Researcher: A lone phenylalanine, flanked by acidic residues, marks this site on a STAS domain-containing protein from an unclassified Streptomyces. The binder is a nanobody.

Target: MDWLRVSSRRHKGWTVVEVSGELDVATRNQLGDHLEEVIAAHTPARVVLDMSQLEFCDASGLSVLVAAHHAAKDRQGQLRLVCPQRRIRRLLQITELSDVMPVFDTVAQATATVQDREEEVLQPWPHLEGN

Starting nanobody: QVQLQESGGGSVQPGGSLTLSCAASGYIVNIVRMGWFRQAPGKENEGVAAINVLIGRTTYADSVKGRFTISRDNAKDTVYLRMNSLKPEDTAIYYCASLNIGRGSGLELDYWGQGTQVTVSS

Structure prediction before any mutation:
Amino acid sequence: MDWLRVSSRRHKGWTVVEVSGELDVATRNQLGDHLEEVIAAHTPARVVLDMSQLEFCDASGLSVLVAAHHAAKDRQGQLRLVCPQRRIRRLLQITELSDVMPVFDTVAQATATVQDREEEVLQPWPHLEGN
Amino acid sequence: QVQLQESGGGSVQPGGSLTLSCAASGYIVNIVRMGWFRQAPGKENEGVAAINVLIGRTTYADSVKGRFTISRDNAKDTVYLRMNSLKPEDTAIYYCASLNIGRGSGLELDYWGQGTQVTVSS
């Protein structure tokens, strides 16, 4: 059974990569390989990852986005994320990936005029009592 | 379940150096931060240093900035705390900790090692 589906298309000078299903340790390499391919295809490497159809995502599944972010920067581009789901947005915040990659609600927003994302200061590790 | 195993503790004279290691095992795929805490006798547990395992961002307590360095081996699930210019006030039990996100839940879960003693005395 194919738990992750990945496809891409060109749109307004961006490559829009659509991902659906479940993104985790078992499936992340499929997404990583596809992102590597589309990033290598263009300079500047302007990529939008549309996560709006993901049913599930955990922190382990997000590790490939860090590599893709750096690869896009190395090719004078950037990786942008589309993630309207509140739970997955929270995961992007907790992992601090939203400090590194711009996150949008829609592809239309992500492919429009660039807007700098404000850096959020994440709280330190919580004070742990009784340790 | 995550298991954390510290090593590298010991006794050293003021001005000396030690490197602590923390090896993570078990269900480690959702670790987002690893770090070090310490507890001296009669004192509260305090954060020493932490590293975000995805983006590599590090943080340090003010009392150790410039003397301690946290790092992570990309090929291993191990973090290190290199401690230079050690002072008697650095004497404590040092604990490795991990902050994990539960699969599908968004819950944050902590795991802790057993601790390793660091003693700095003349």
């Amino acid at each position: 059974m194919d738990w992750l589906r990945v496809s891409s298309r060109r749109h307004k000078g961006w490559t829009v990569v659509e991902v659906s299903g479940e993104l985790d340790v078992a499936t992340r390499n499929q997404l990583g390989d596809h992102l590597e391919e589309v990033i290598a295809a263009h300079t500047p490497a302007r990529v939008v990852l549309d996560m709006s159809q993901l049913e599930f995502c955990d922190a382990s599944g997000l590790s490939v986005l860090v590599a893709a972010h750096h690869a896009a920067k190395d090719r004078q581009g950037q990786l942008r994320l589309v993630c309207p789901q509140r739970r997955i947005r929270r995961l992007l915040q907790i992992t601090e990936l939203s400090d590194v990659m711009p996150v949008f609600d829609t592809v239309a927003q992500a492919t429009a005029t660039v807007q700098d994302r404000e850096e959020e200061v994440l709280q330190p590790w919580p004070h742990l009592e009784g340790n | 379940q995550v298991q954390l195993q510290e090593s590298g503790g010991g006794s050293v004279q003021p001005g000396g150096s030690l490197t602590l290691s923390c090896a993570a095992s078990g269900y480690i795929v959702n670790i987002v931060r690893m770090g070090w805490f310490r507890q001296a006798p009669g004192k509260e547990n305090e954060g020493v240093a932490a590293i975000n395992v995805l983006i590599g961002r590090t943080t340090y307590a003010d009392s150790v900035k410039g003397r301690f360095t946290i790092s992570r081996d990309n090929a291993k699930d191990t973090v290190y705390l290199r401690m230079n210019s050690l002072k008697p006030e650095d004497t404590a039990i040092y604990y490795c900790a991990s902050l994990n996100i539960g699969r599908g839940s968004g819950l944050e879960l902590d795991y802790w090692g057993q601790g390793t003693q660091v003693t700095v005395s003349s």

How do they meet?

Modeller: Every structure and outcome here is a computer prediction, with nothing measured. Numbering runs sequentially along each chain, without an antibody scheme. That phenylalanine, target F56, and its neighbours E22, D24 and D58 meet binder R103 in CDR3. CDR1 and CDR2 reach target S60, a hydrophobic stretch around T95, and the acidic E96 and D99.

Researcher: What do S98R and I101V do in CDR3?

Modeller: The variant comes out level in the prediction, so the starting design stays. Binder V101 still rests against target L91 and I94, suggesting that a smaller branched side chain suffices. R98 only grazes target W125, and binder V29 loses contact with target V25.

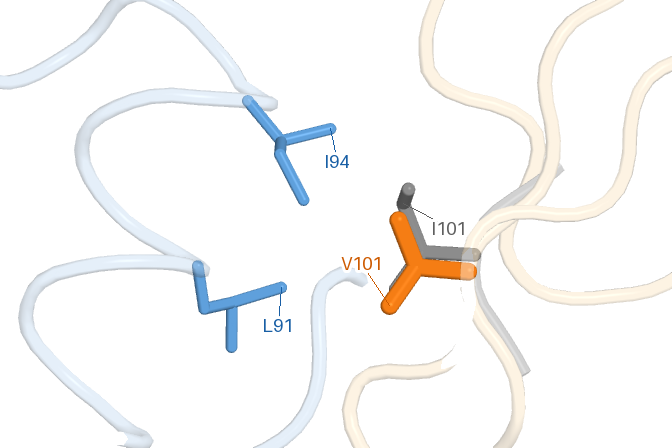
I101V beside target L91 and I94, with the old side chain gray, the new one orange and target residues blue. Each close-up shows one of several predicted models, with close polar atoms joined by dashes; the text counts only contacts that most of the models share.

Researcher: And L99R, in the same loop?

Modeller: It also ties and is not kept. Binder L99 has no stable partner, while arginine lies against target W125. Arginine can pair well with an aromatic ring, but this contact brings no predicted advantage.

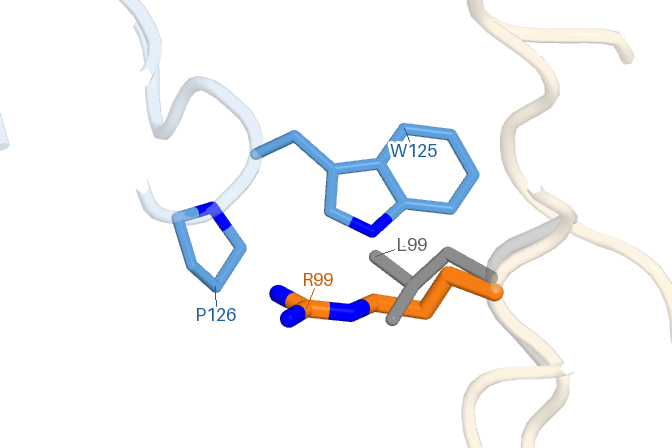
L99R with target W125 and P126.

Researcher: What about L107D with E108P, late in CDR3?

Modeller: This pair comes out ahead in the prediction and becomes the best design so far. The contacts don't explain it: binder position 107 has no lasting partner either way, and P108 gives up the glutamate's faint touch on target I94. Proline may stiffen the loop, but neither replacement is tested alone.

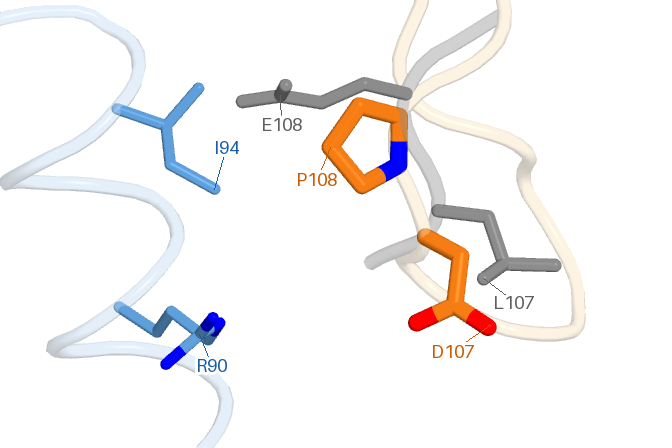
E108P and L107D with target R90 and I94.

Researcher: Building on that, N52D in CDR2 with R103G in CDR3?

Modeller: The variant falls far behind, with no reliable placement on the target, and is dropped. Binder N52 had hydrogen-bonded to the backbone of target T95, and R103 had formed salt bridges with E22, D24 and D58 while leaning on F56. Glycine removes that side chain, and aspartate brings negative charge toward an acidic surface. Either could be responsible.

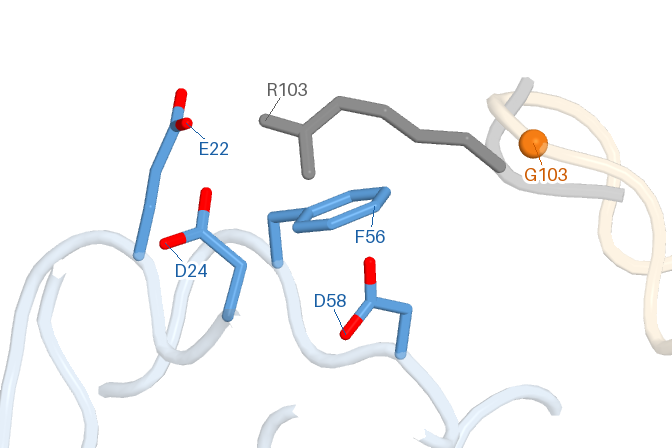
R103G laid onto the earlier pose, with target E22, D24, F56 and D58.

Researcher: How about N52V and R57W, both in CDR2?

Modeller: They finish far behind the best design so far, and the docking becomes uncertain. Valine's side chain cannot hydrogen-bond to target T95, and tryptophan lacks the charge that paired binder R57 with target E96 and D99. Hydrophobic groups seem a poor exchange here, though their effects cannot be separated.

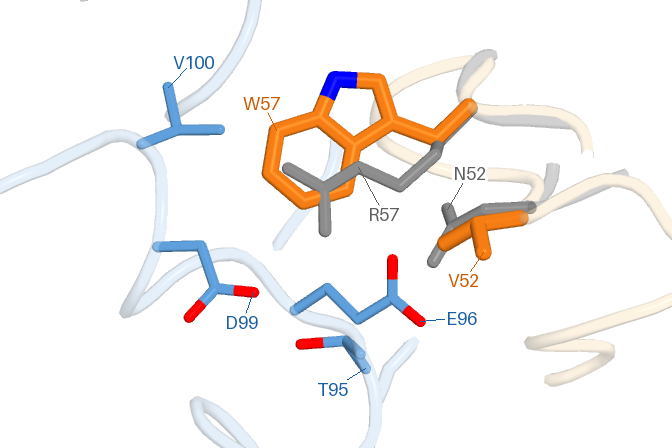
R57W and N52V laid onto the earlier pose, with target T95, E96, D99 and V100.

Researcher: What does L54T do by itself in CDR2?

Modeller: It puts the design far behind in the prediction, without a trustworthy pose. Binder L54 nestles among target S63, T95 and L97. Threonine is shorter and more polar, so it probably leaves that hollow underfilled. The leucine stays.

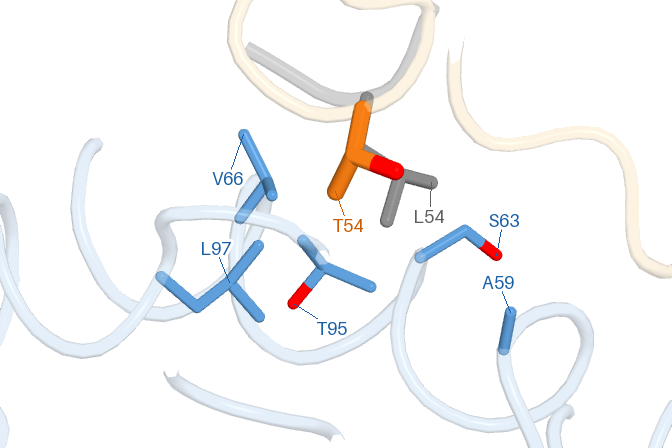
L54T laid onto the earlier pose, with target A59, S63, V66, T95 and L97.

Researcher: And R103L with P108E, in CDR3?

Modeller: That variant comes out behind and is set aside. Binder L103 touches target D58, but the arginine's salt bridges and F56 contact are gone. The restored E108 forms a salt bridge with target R90, which apparently cannot make up for losing both arginine and proline.

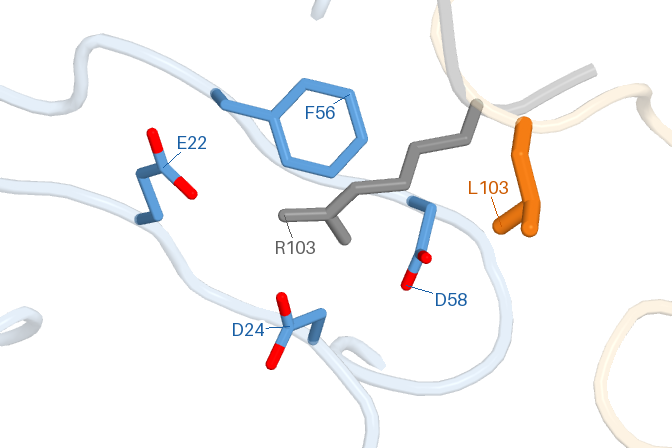
R103L with target E22, D24, F56 and D58.

Researcher: In CDR1, what happens with N30R and V32L?

Modeller: The prediction places them far behind, with no dependable binding arrangement. Binder N30 had touched target D58 and hydrogen-bonded to the backbone of A59 and S60, while V32 sat against T95. Both replacements are larger, so crowding is plausible at either position. Neither is kept.

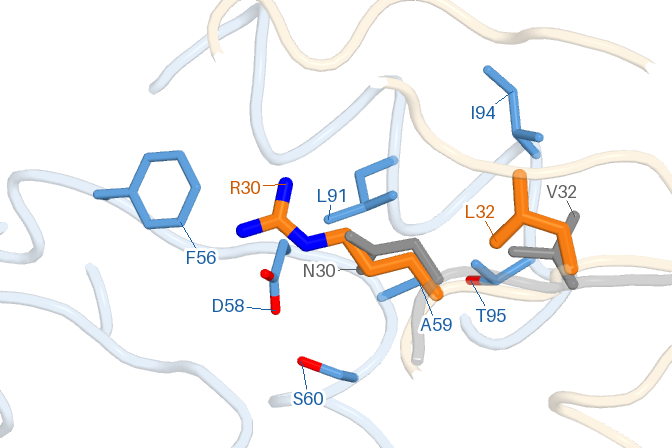
V32L and N30R laid onto the earlier pose, with target F56, D58, A59, S60, L91, I94 and T95.

Researcher: What about R33S in CDR1, together with N52D?

Modeller: This pair trails far behind and yields no convincing pose. Binder R33 had a salt bridge to target E96 and a hydrogen bond to the I94 backbone, both probably beyond serine's reach. D52 also loses the amide that can donate a hydrogen bond to the T95 backbone. Suspicion on position 52 grows, but it never changes alone.

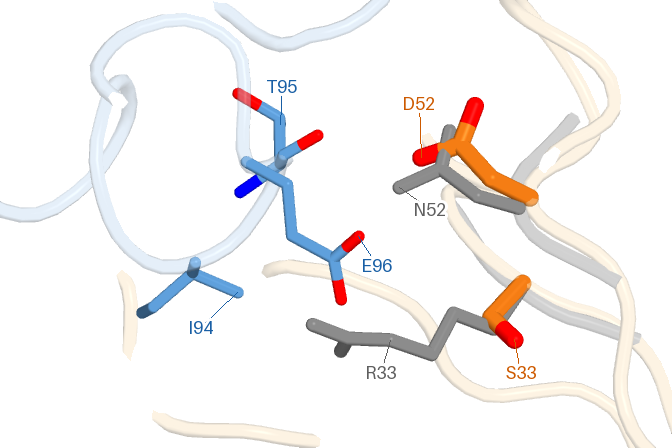
R33S and N52D laid onto the earlier pose, with target I94, T95 and E96.

Researcher: And I28T in CDR1 with G104D in CDR3?

Modeller: They come out ahead, and both join the best design so far. Binder position 28 has no regular partner before or after, while D104 brushes target R87, which glycine did not. Charge attraction might help, as might removing an exposed hydrophobic side chain, but the contacts are too thin to say.

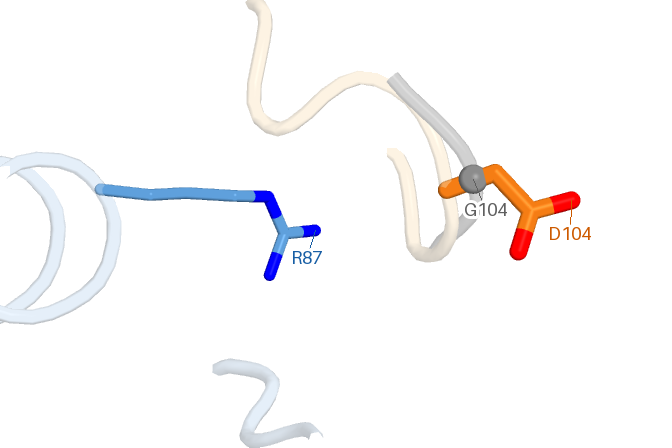
G104D with target R87.

Researcher: From there, V29I and V32P in CDR1?

Modeller: The variant lands far behind in the prediction and is discarded. Binder I29 still meets target S60, P32 keeps T95 and adds I94, and binder L99 reaches I94 too. However, the pose shifts, and R103 loses its salt bridges to target D24 and D58. Reshaping CDR1 appears to cost contacts in another loop.

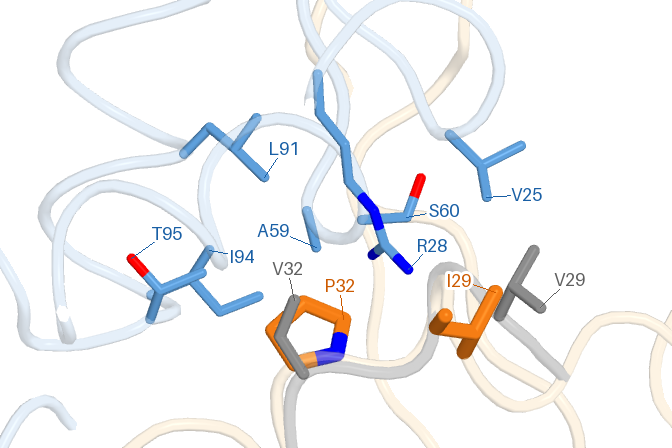
V32P and V29I, with the old binder laid onto the new pose and target V25, R28, A59, S60, L91, I94 and T95.

Researcher: What does R103P do alone in CDR3?

Modeller: It comes out behind, so the arginine stays. Proline just skims target F56 and makes no salt bridges, and binder N30's added contacts with target D58 and A59 don't compensate. This isolates position 103: the acidic cluster seems to favor a long, positive side chain, although proline also constrains the backbone.

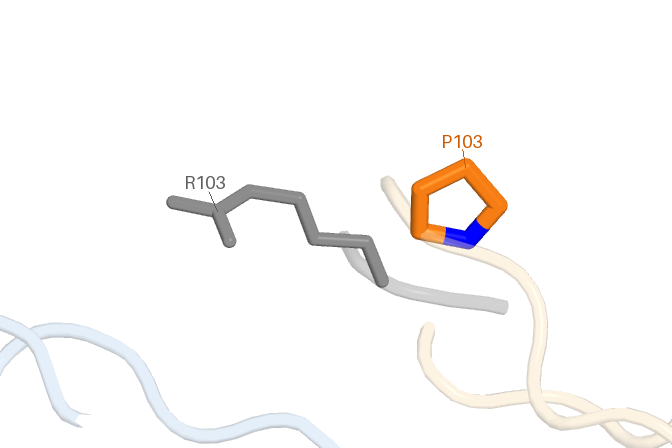
R103P, with the old binder laid onto the new pose and no target residue near enough to draw.

Researcher: And N30G in CDR1?

Modeller: The prediction puts that behind as well, and asparagine is retained. Glycine loses the hydrogen bond to the backbone of target S60, and neighbouring binder V29 slips off S60 too. The asparagine probably helps hold this stretch in place.

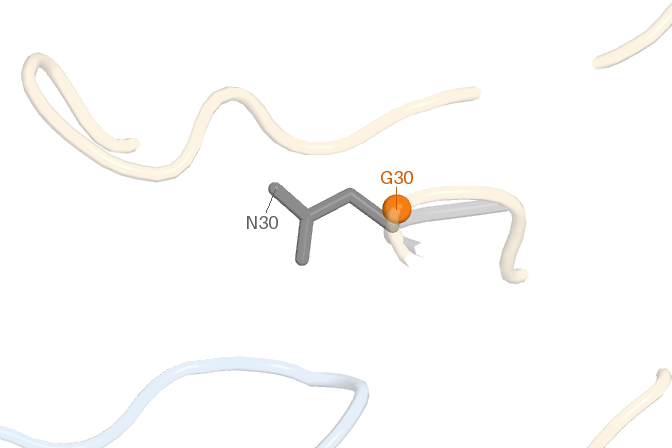
N30G, with the old binder laid onto the new pose and no target residue near enough to draw.

Researcher: How do R33N in CDR1 and D104E in CDR3 fare?

Modeller: They come out about even and are not adopted. Binder N33 retains only a faint touch on target E96 in place of the salt bridge, and E104 loses the light contact with R87. Neither interaction looks essential, perhaps because binder R57 also serves E96. That points further toward N52D in the earlier R33S pair, though serine and asparagine differ.

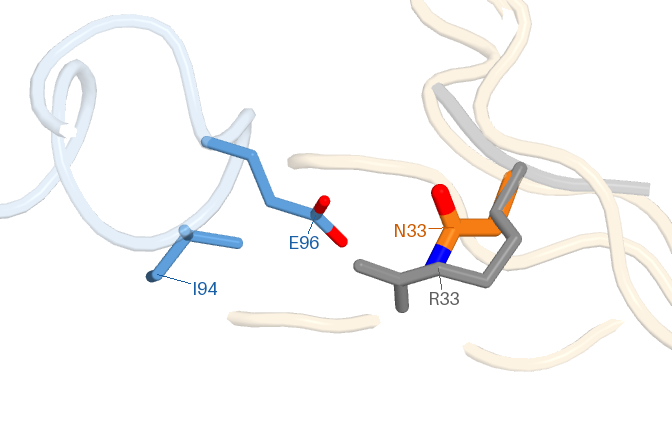
R33N with target I94 and E96.

Researcher: What about N100S in CDR3?

Modeller: It comes out ahead in the prediction and is kept. Neither residue holds a contact with the target, so the interface offers no explanation. The smaller side chain may suit the loop's shape.

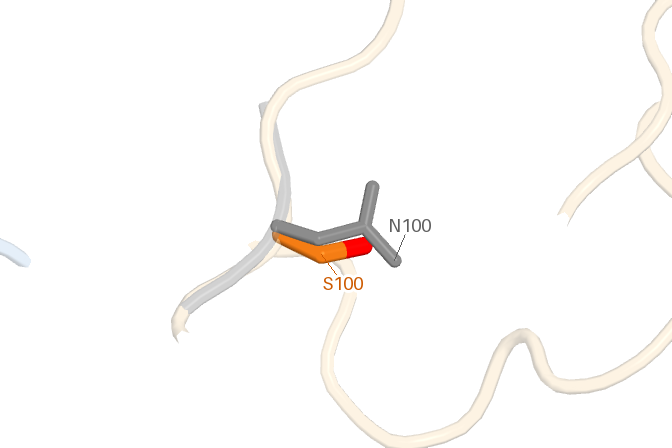
N100S, with no target residue near enough to draw.

Researcher: Which design is best overall?

Modeller: The one carrying I28T, N100S, G104D, L107D and E108P. It is far ahead of the start in the prediction, with moderate confidence in its interface.

Final nanobody: QVQLQESGGGSVQPGGSLTLSCAASGYTVNIVRMGWFRQAPGKENEGVAAINVLIGRTTYADSVKGRFTISRDNAKDTVYLRMNSLKPEDTAIYYCASLSIGRDSGDPLDYWGQGTQVTVSS

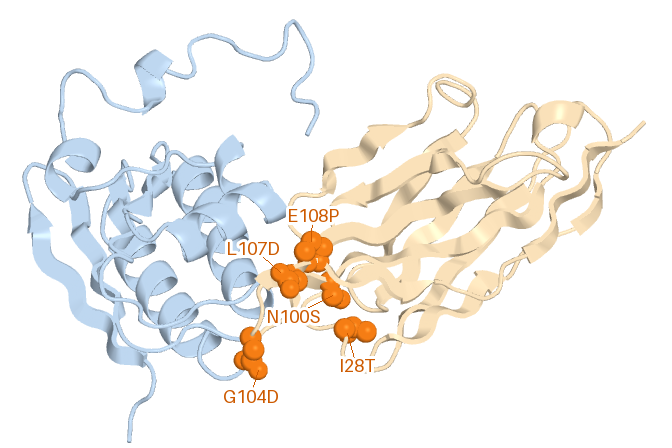
The final complex, target pale blue and binder pale orange, with side chains that differ from the start as orange spheres.

Researcher: So what does this target want from a binder?

Modeller: The predictions favor arginine at binder position 103 for target E22, D24, D58 and F56, leucine at 54 against S63, T95 and L97, and asparagine at 30 for the S60 backbone. Paired replacements give weaker support for asparagine at 52, arginine at 57 facing target E96 and D99, and compact valines at 29 and 32. Binder position 101 appears to accept isoleucine or valine against target L91 and I94, and R33 seems replaceable.

The gains come from polar residues and a proline at positions with little or no target contact. The predictions favor varying those margins, while avoiding a short polar residue at 54, added bulk in CDR1, or loss of the backbone hydrogen bonds and the positive charge at 103.